The target is dihydroneopterin triphosphate pyrophosphohydrolase type 2 from Acidithiobacillus: MLVLVHTSDAVLLLERLQPAGFWQSVTGSLEPGEDWEDAARRELEEETGFPAEGLVDTGVRNLFPILPPWRDRYPADVRDNEERVFTLALSKQHRPRLQPAEHCAFAWLTPLEAARRCGSATNRDAILRQFHRVLDVRSLAS

The starting design is a 75-residue minibinder: MKKVTREDFLEFLKKLEKLFPEELKELFDKQREFVLNPNSTDEEIFHQLAELAFGNPDIPEAKKLFMKFVKKFFQ

Computed backbone of the complex, before any changes:
Amino acid sequence: MLVLVHTSDAVLLLERLQPAGFWQSVTGSLEPGEDWEDAARRELEEETGFPAEGLVDTGVRNLFPILPPWRDRYPADVRDNEERVFTLALSKQHRPRLQPAEHCAFAWLTPLEAARRCGSATNRDAILRQFHRVLDVRSLAS
Amino acid sequence: MKKVTREDFLEFLKKLEKLFPEELKELFDKQREFVLNPNSTDEEIFHQLAELAFGNPDIPEAKKLFMKFVKKFFQ
Repeated sequence: MLVLVHTSDAVLLLERLQPAGFWQSVTGSLEPGEDWEDAARRELEEETGFPAEGLVDTGVRNLFPILPPWRDRYPADVRDNEERVFTLALSKQHRPRLQPAEHCAFAWLTPLEAARRCGSATNRDAILRQFHRVLDVRSLAS
Repeated sequence: MKKVTREDFLEFLKKLEKLFPEELKELFDKQREFVLNPNSTDEEIFHQLAELAFGNPDIPEAKKLFMKFVKKFFQ
């Protein structure tokens, strides 16, 4: 899953320890017995220390093929890699409590700057979708 | 069996970018940075490319191009 942490005008990104220079929203996988909302709440609290009150399931589901070299890392009944997108709206730009084994830095950025800085295409899409201002893709082409 | 190189990833990105709108150039620049990062693994790069090819905008030819690329290295 992915959790987009934001205020009305800013997005939180975390810099991965490995590789350095890769910026992202909160991400993680289900643990045994978790549903998607439980996993999102747990990862949010683990990676940022923020309470999960106000977490919203956006309904966005990103599906990717499981590639042959890594097929054996997934249960036989799982056909696709799935990413579900959640949001957490905060009233202000709180400082997160990072897990230093996972992330080495954070930044509060404007939505446009965050979309440009994050490394993942689906993370970028989540940011732009959340902060959709009547933007035509052609109007952004320069 | 053929091992993928970072040059292979960069050539693939060049082909893939032709299928995408020009306003997404910065997204492709970001992916090239990730490919050139010495600490990125091949698995991480393939995952990022899958996100591009199977994400938005929905471009069926991008998916086909990606799967052809994967087949070159994993038969």

The site includes a hydrophobic stretch, target F64, P65, L67, P69 and W70, which faces binder helices 3 and 4 and the tail. Helix 2 lies along target R116 to R124 and reaches P19 and F22. Target R16, R73, E83 and D125 add further charges. All structures and outcomes here are computed, with no affinity measurements behind them. Each mutant is made from, and compared with, the best design so far, called the baseline.

K30Q with F74I ranks far worse. In the starting binder, K30 hydrogen-bonds to the backbone of target R117, and F74 in the tail rests against target P69. The mutations remove a positive charge and an aromatic ring, but the mutant cannot be placed reliably on the target, so the damage cannot be traced to either.

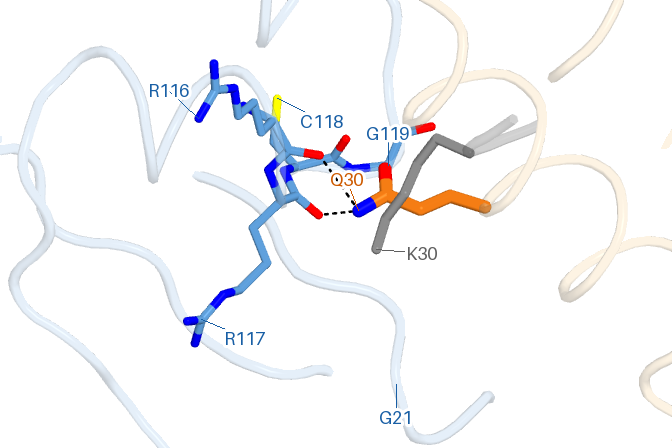
K30Q near target R116 to G119, with the old side chain in gray, the new one in orange and target residues in blue. Throughout, dashed lines are the polar contacts of just the one model drawn; the text counts only contacts that most of the models share.

Computed binding goes down with E26T and F46S. Binder E26, on helix 2, forms a salt bridge with target R116, while F46, on helix 3, covers target L67 and W70. Small, neutral hydroxyl side chains seem poor substitutes for either job, though the mutant's pose is too uncertain to confirm that.

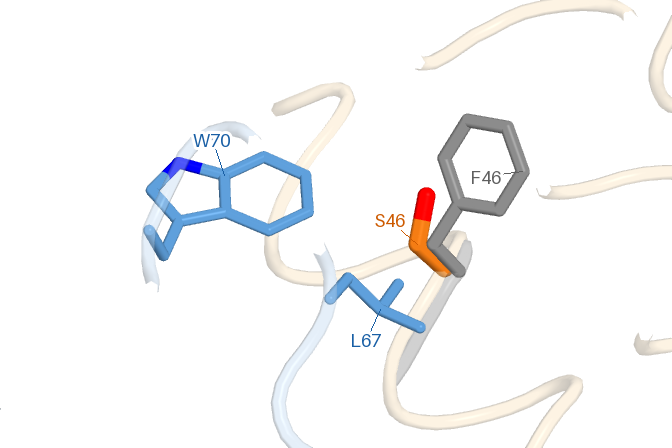
F46S beside target L67 and W70.

E51R ranks better and becomes the baseline. The original glutamate on helix 3 hydrogen-bonds to target S120 and T122, but sits close to the like charge of target E83. Arginine gives up those hydrogen bonds, still lies against target F64 and T122, and forms a salt bridge with E83. Turning repulsion into attraction is the likely benefit.

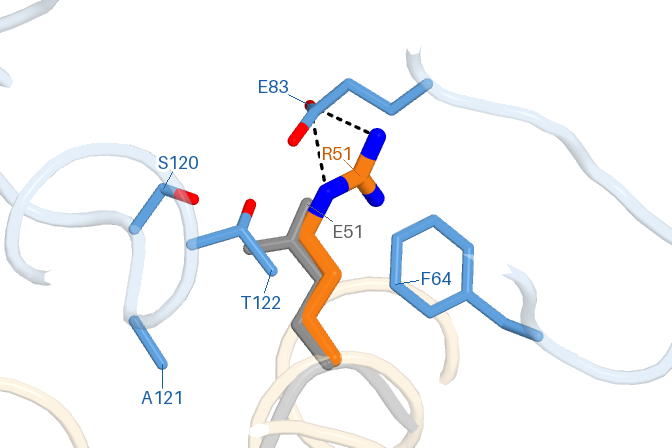
E51R among target F64, E83, S120 and T122.

With E26S, computed binding goes down. Serine finds a hydrogen bond to the backbone of target L140, but loses both the packing and the salt bridge that glutamate has with target R116. Apparently the new bond does not make up for the charge pair.

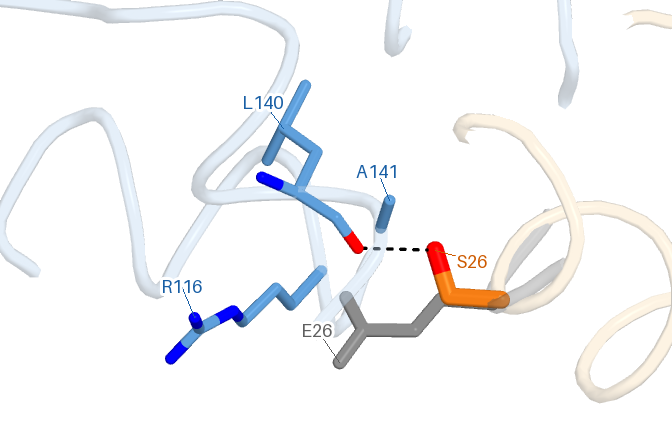
E26S with target R116, L140 and A141.

The A50M and F54V mutant ranks far worse. On helix 3 of the baseline, A50 only grazes target F64, and F54 leans on target P65. Methionine may crowd the former spot, or valine may fall short at the latter. With no dependable pose, both remain guesses.

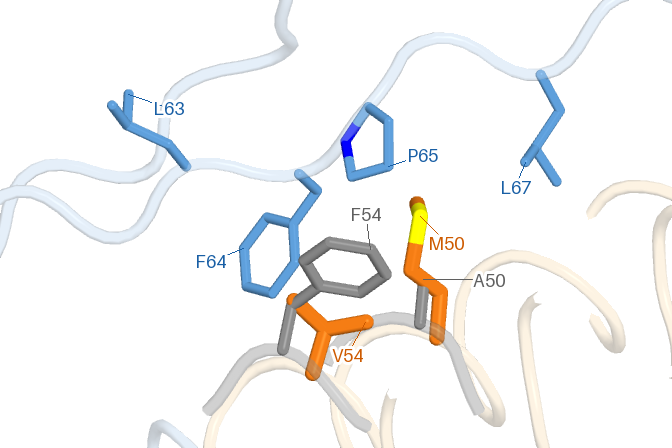
F54V and A50M near target F64, P65 and L67.

F46M with Q48E leaves computed binding about unchanged, and neither is kept. Methionine covers target L67 and W70 as phenylalanine does, suggesting that binder position 46 can use a flexible hydrophobic chain in place of a ring. Glutamate at 48 retains glutamine's contacts with target F22 and S120 and adds a hydrogen bond to S120, with no net benefit for the pair.

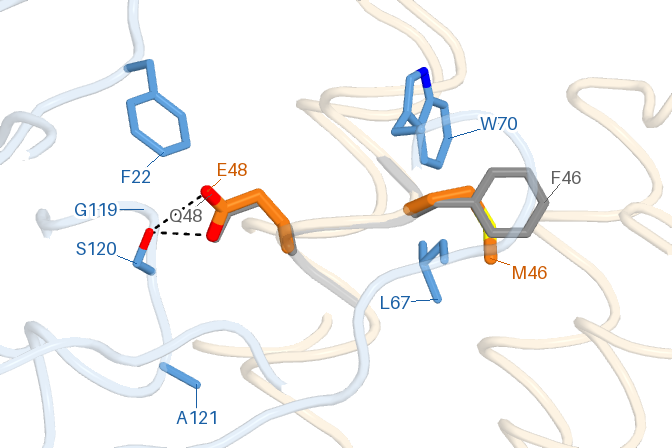
Q48E and F46M with target F22, S120, L67 and W70.

Computed binding goes up with K30R and F74Y, so both join E51R in the baseline. At binder position 30, the hydrogen bond moves from the backbone of target R117 to that of R116. Arginine still lies against R117 but leaves target C118 and G119. Tyrosine keeps a ring on target P69, and nearby binder M67 gains contact with target L67. Both mutations preserve the character of the side chain, unlike K30Q and F74I, but their contributions cannot be separated.

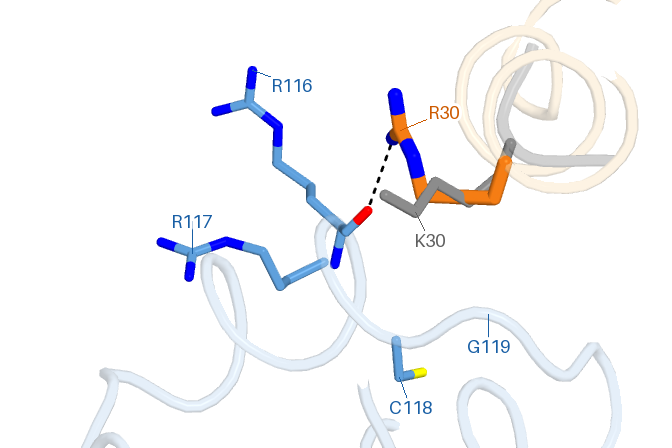
K30R alongside target R116, R117, C118 and G119.

Q31Y plus R51M ranks worse. Methionine keeps the contacts with target F64 and T122 but cannot form the salt bridge to E83. On helix 2, tyrosine trades glutamine's hydrogen bond to the backbone of target G119 for one to A121, and touches target S120. The lost salt bridge is a reasonable suspect given E51R, although the bulky tyrosine may also cost something.

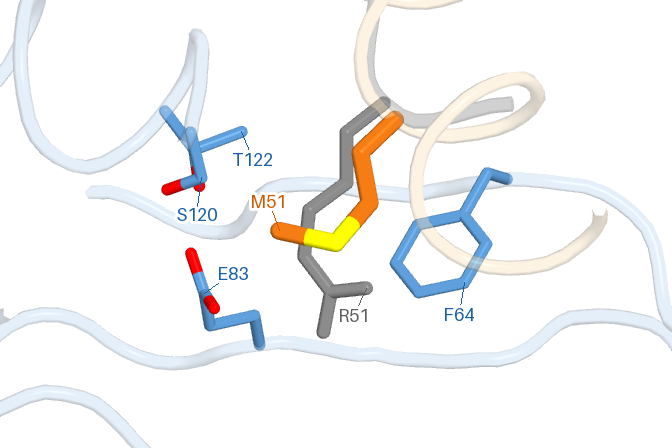
R51M among target F64, E83, S120 and T122.

R51K ranks about level with the baseline, which keeps its arginine. Lysine reproduces the contacts with target F64 and T122 and the salt bridge to E83. This suggests that a long side chain with a positive tip matters more here than arginine's particular geometry.

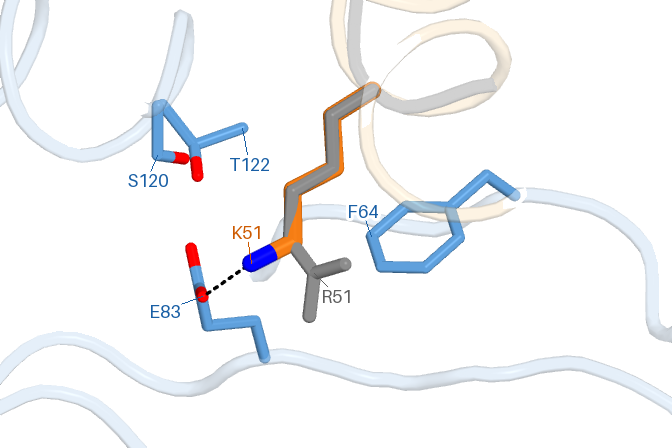
R51K with target F64, E83, S120 and T122.

E26Y sends computed binding sharply down. The salt bridge to target R116 disappears, and the ring only brushes target R124. Binder L27 also loses contact with target A121, as does binder M67 with target L67. Since both serine and tyrosine do worse here, the negative charge probably matters, and the ring may additionally disturb the fit.

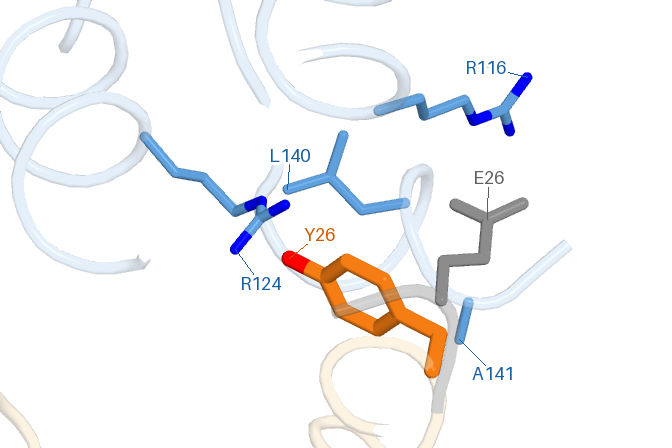
E26Y near target R116, R124, L140 and A141.

Combining L27V and E43T gives a mutant that ranks worse. The shorter valine on helix 2 still reaches target R124 but no longer A121. Threonine on helix 3 stays against target W70 but lacks glutamate's salt bridge to target R73. Either loss could contribute, and this mutant does not distinguish them.

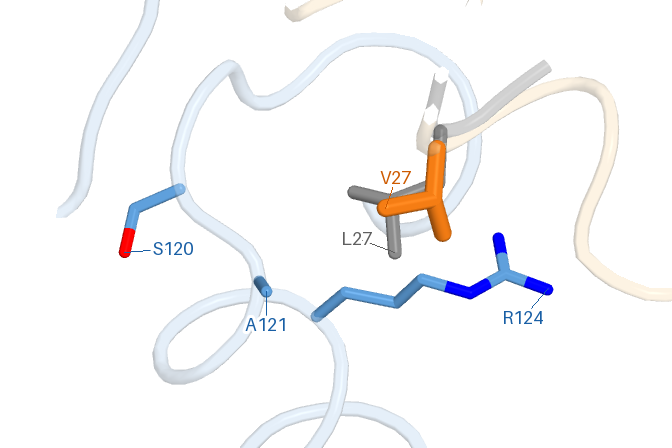
L27V beside target S120, A121 and R124.

Q31R ranks far worse. Arginine retains the hydrogen bond to the backbone of target G119, so that contact does not explain the drop. The losses are elsewhere: binder L27, R30 and A50 come away from target R124, R117 and F64, respectively. Perhaps a longer, charged side chain fits poorly against this target loop and shifts its neighbors.

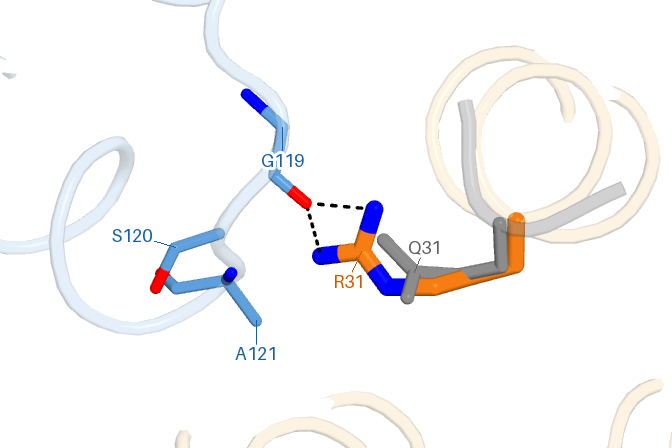
Q31R next to target G119, S120 and A121.

Computed binding goes down steeply with F46E and Y74T. The baseline's rings cover target L67 and W70 from position 46 and target P69 from position 74, and the mutant has no trustworthy pose. A carboxylate is a poor match for a hydrophobic patch, and threonine offers proline no flat face to rest on. That reading fits the earlier mutants at both positions, though none isolates either one.

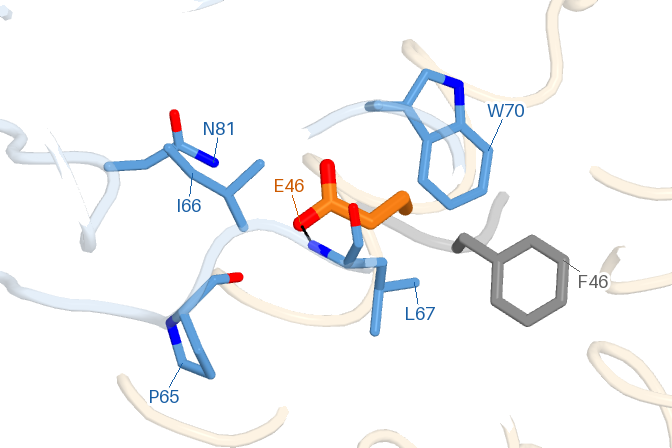
F46E with target P65, L67, W70 and N81.

Q48N together with F54H ranks far worse. Asparagine, a carbon shorter than glutamine, keeps contact with target F22 but loses S120. Histidine still meets target F64 and P65, but puts a more polar ring on that nonpolar surface. Reach and hydrophobicity may both be involved, although the modest contact changes do not fully explain so large a drop.

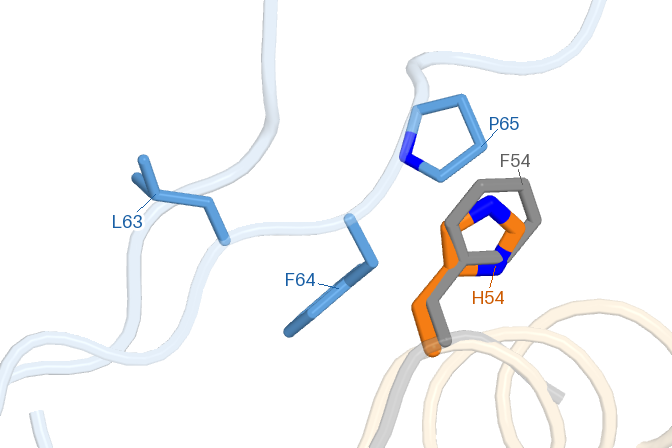
F54H beside target L63, F64 and P65.

E43R with L52V ranks better, and both are carried into the baseline. Arginine stays against target W70, but replaces the salt bridge to target R73 with a close approach of like charges. Valine, also on helix 3, keeps hardly any of leucine's contact with target A121. These contacts do not explain the gain. Arginine can interact favorably with a tryptophan ring, but that is speculation here, and neither mutation is tested alone.

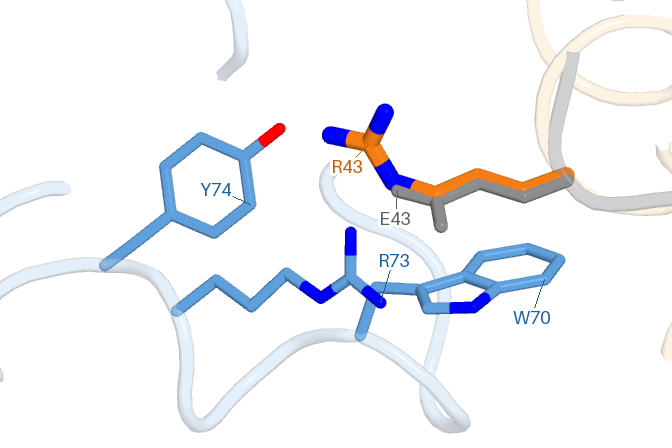
E43R with target W70, R73 and Y74.

With E26R and N37D, computed binding goes down a long way. The mutant has no reliable placement, so only the baseline contacts offer clues. E26R puts a positive charge where glutamate pairs with target R116, consistent with the other losses at this position. Binder N37, in a loop, touches target P19 and hydrogen-bonds to the backbone of A20, and aspartate lacks the amide donor that this bond may need.

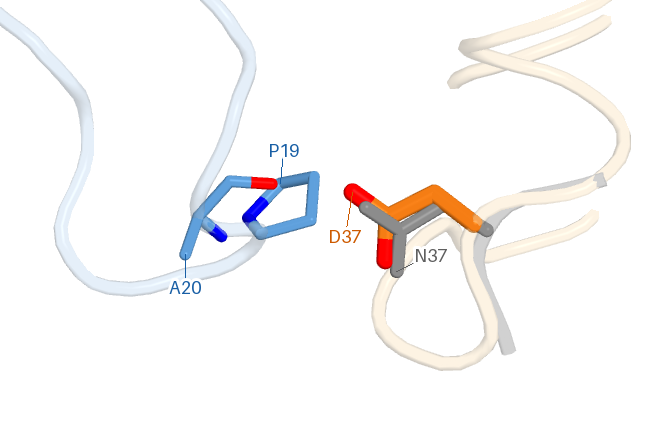
N37D near target P19 and A20, with the mutant laid onto the baseline's pose.

The S40G and V52W mutant ranks far worse. The loop serine only skims target P19, and glycine makes no consistent contact. Tryptophan reaches target A121, but binder L27 loses its own contact there, and binder E26 no longer nestles against target R116. The large ring may displace helix 2, or glycine may loosen the loop.

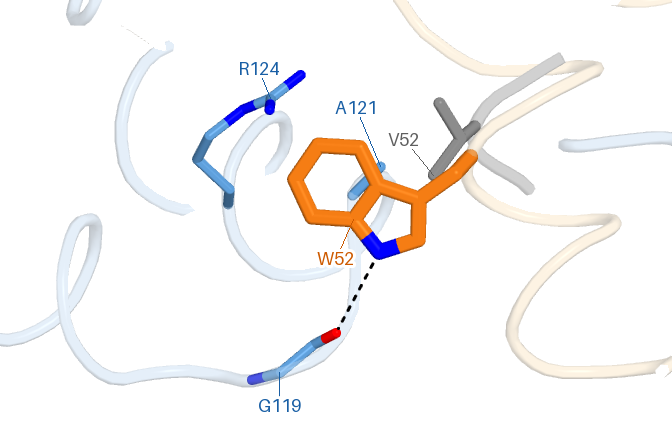
V52W near target G119, A121 and R124.

The best design overall carries K30R, E43R, E51R, L52V and F74Y. It ranks far better than the start, and its interface is predicted with confidence.

Its sequence is: MKKVTREDFLEFLKKLEKLFPEELKELFDRQREFVLNPNSTDREIFHQLARVAFGNPDIPEAKKLFMKFVKKFYQ

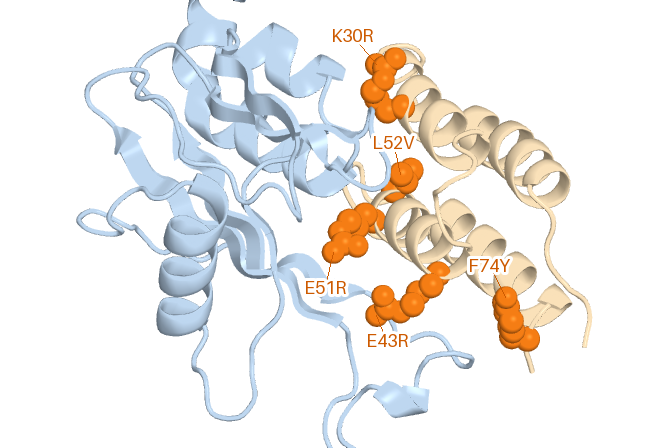
The final complex, with the target in pale blue, the binder in pale orange and the side chains that differ from the start as orange spheres.

The predictions most clearly favor an acid at binder position 26, facing target R116, and arginine or lysine at 51, facing target E83. They also favor glutamine over arginine at 31, against the backbone of target G119. Single mutations support each of these choices.

Evidence for the hydrophobic positions comes from paired mutations and is less certain. It points to phenylalanine or methionine at binder 46 over target L67 and W70, phenylalanine at 54 on target P69's neighbor in that stretch, P65, an aromatic ring at 74 on target P69, and leucine at 27 across target A121 and R124. Binder 48 appears to want the reach of glutamine or glutamate, while R30, R43 and V52 are favored only as parts of pairs. Binder F34, E44, N56, F66, M67 and V70 also contact the target but are never varied.

For computed binding, avoid removing the acid at binder 26, placing one at 51 or putting arginine at 31. Be wary, too, of small or polar replacements at 46, 54 and 74, and of added bulk at 31, 50 and 52.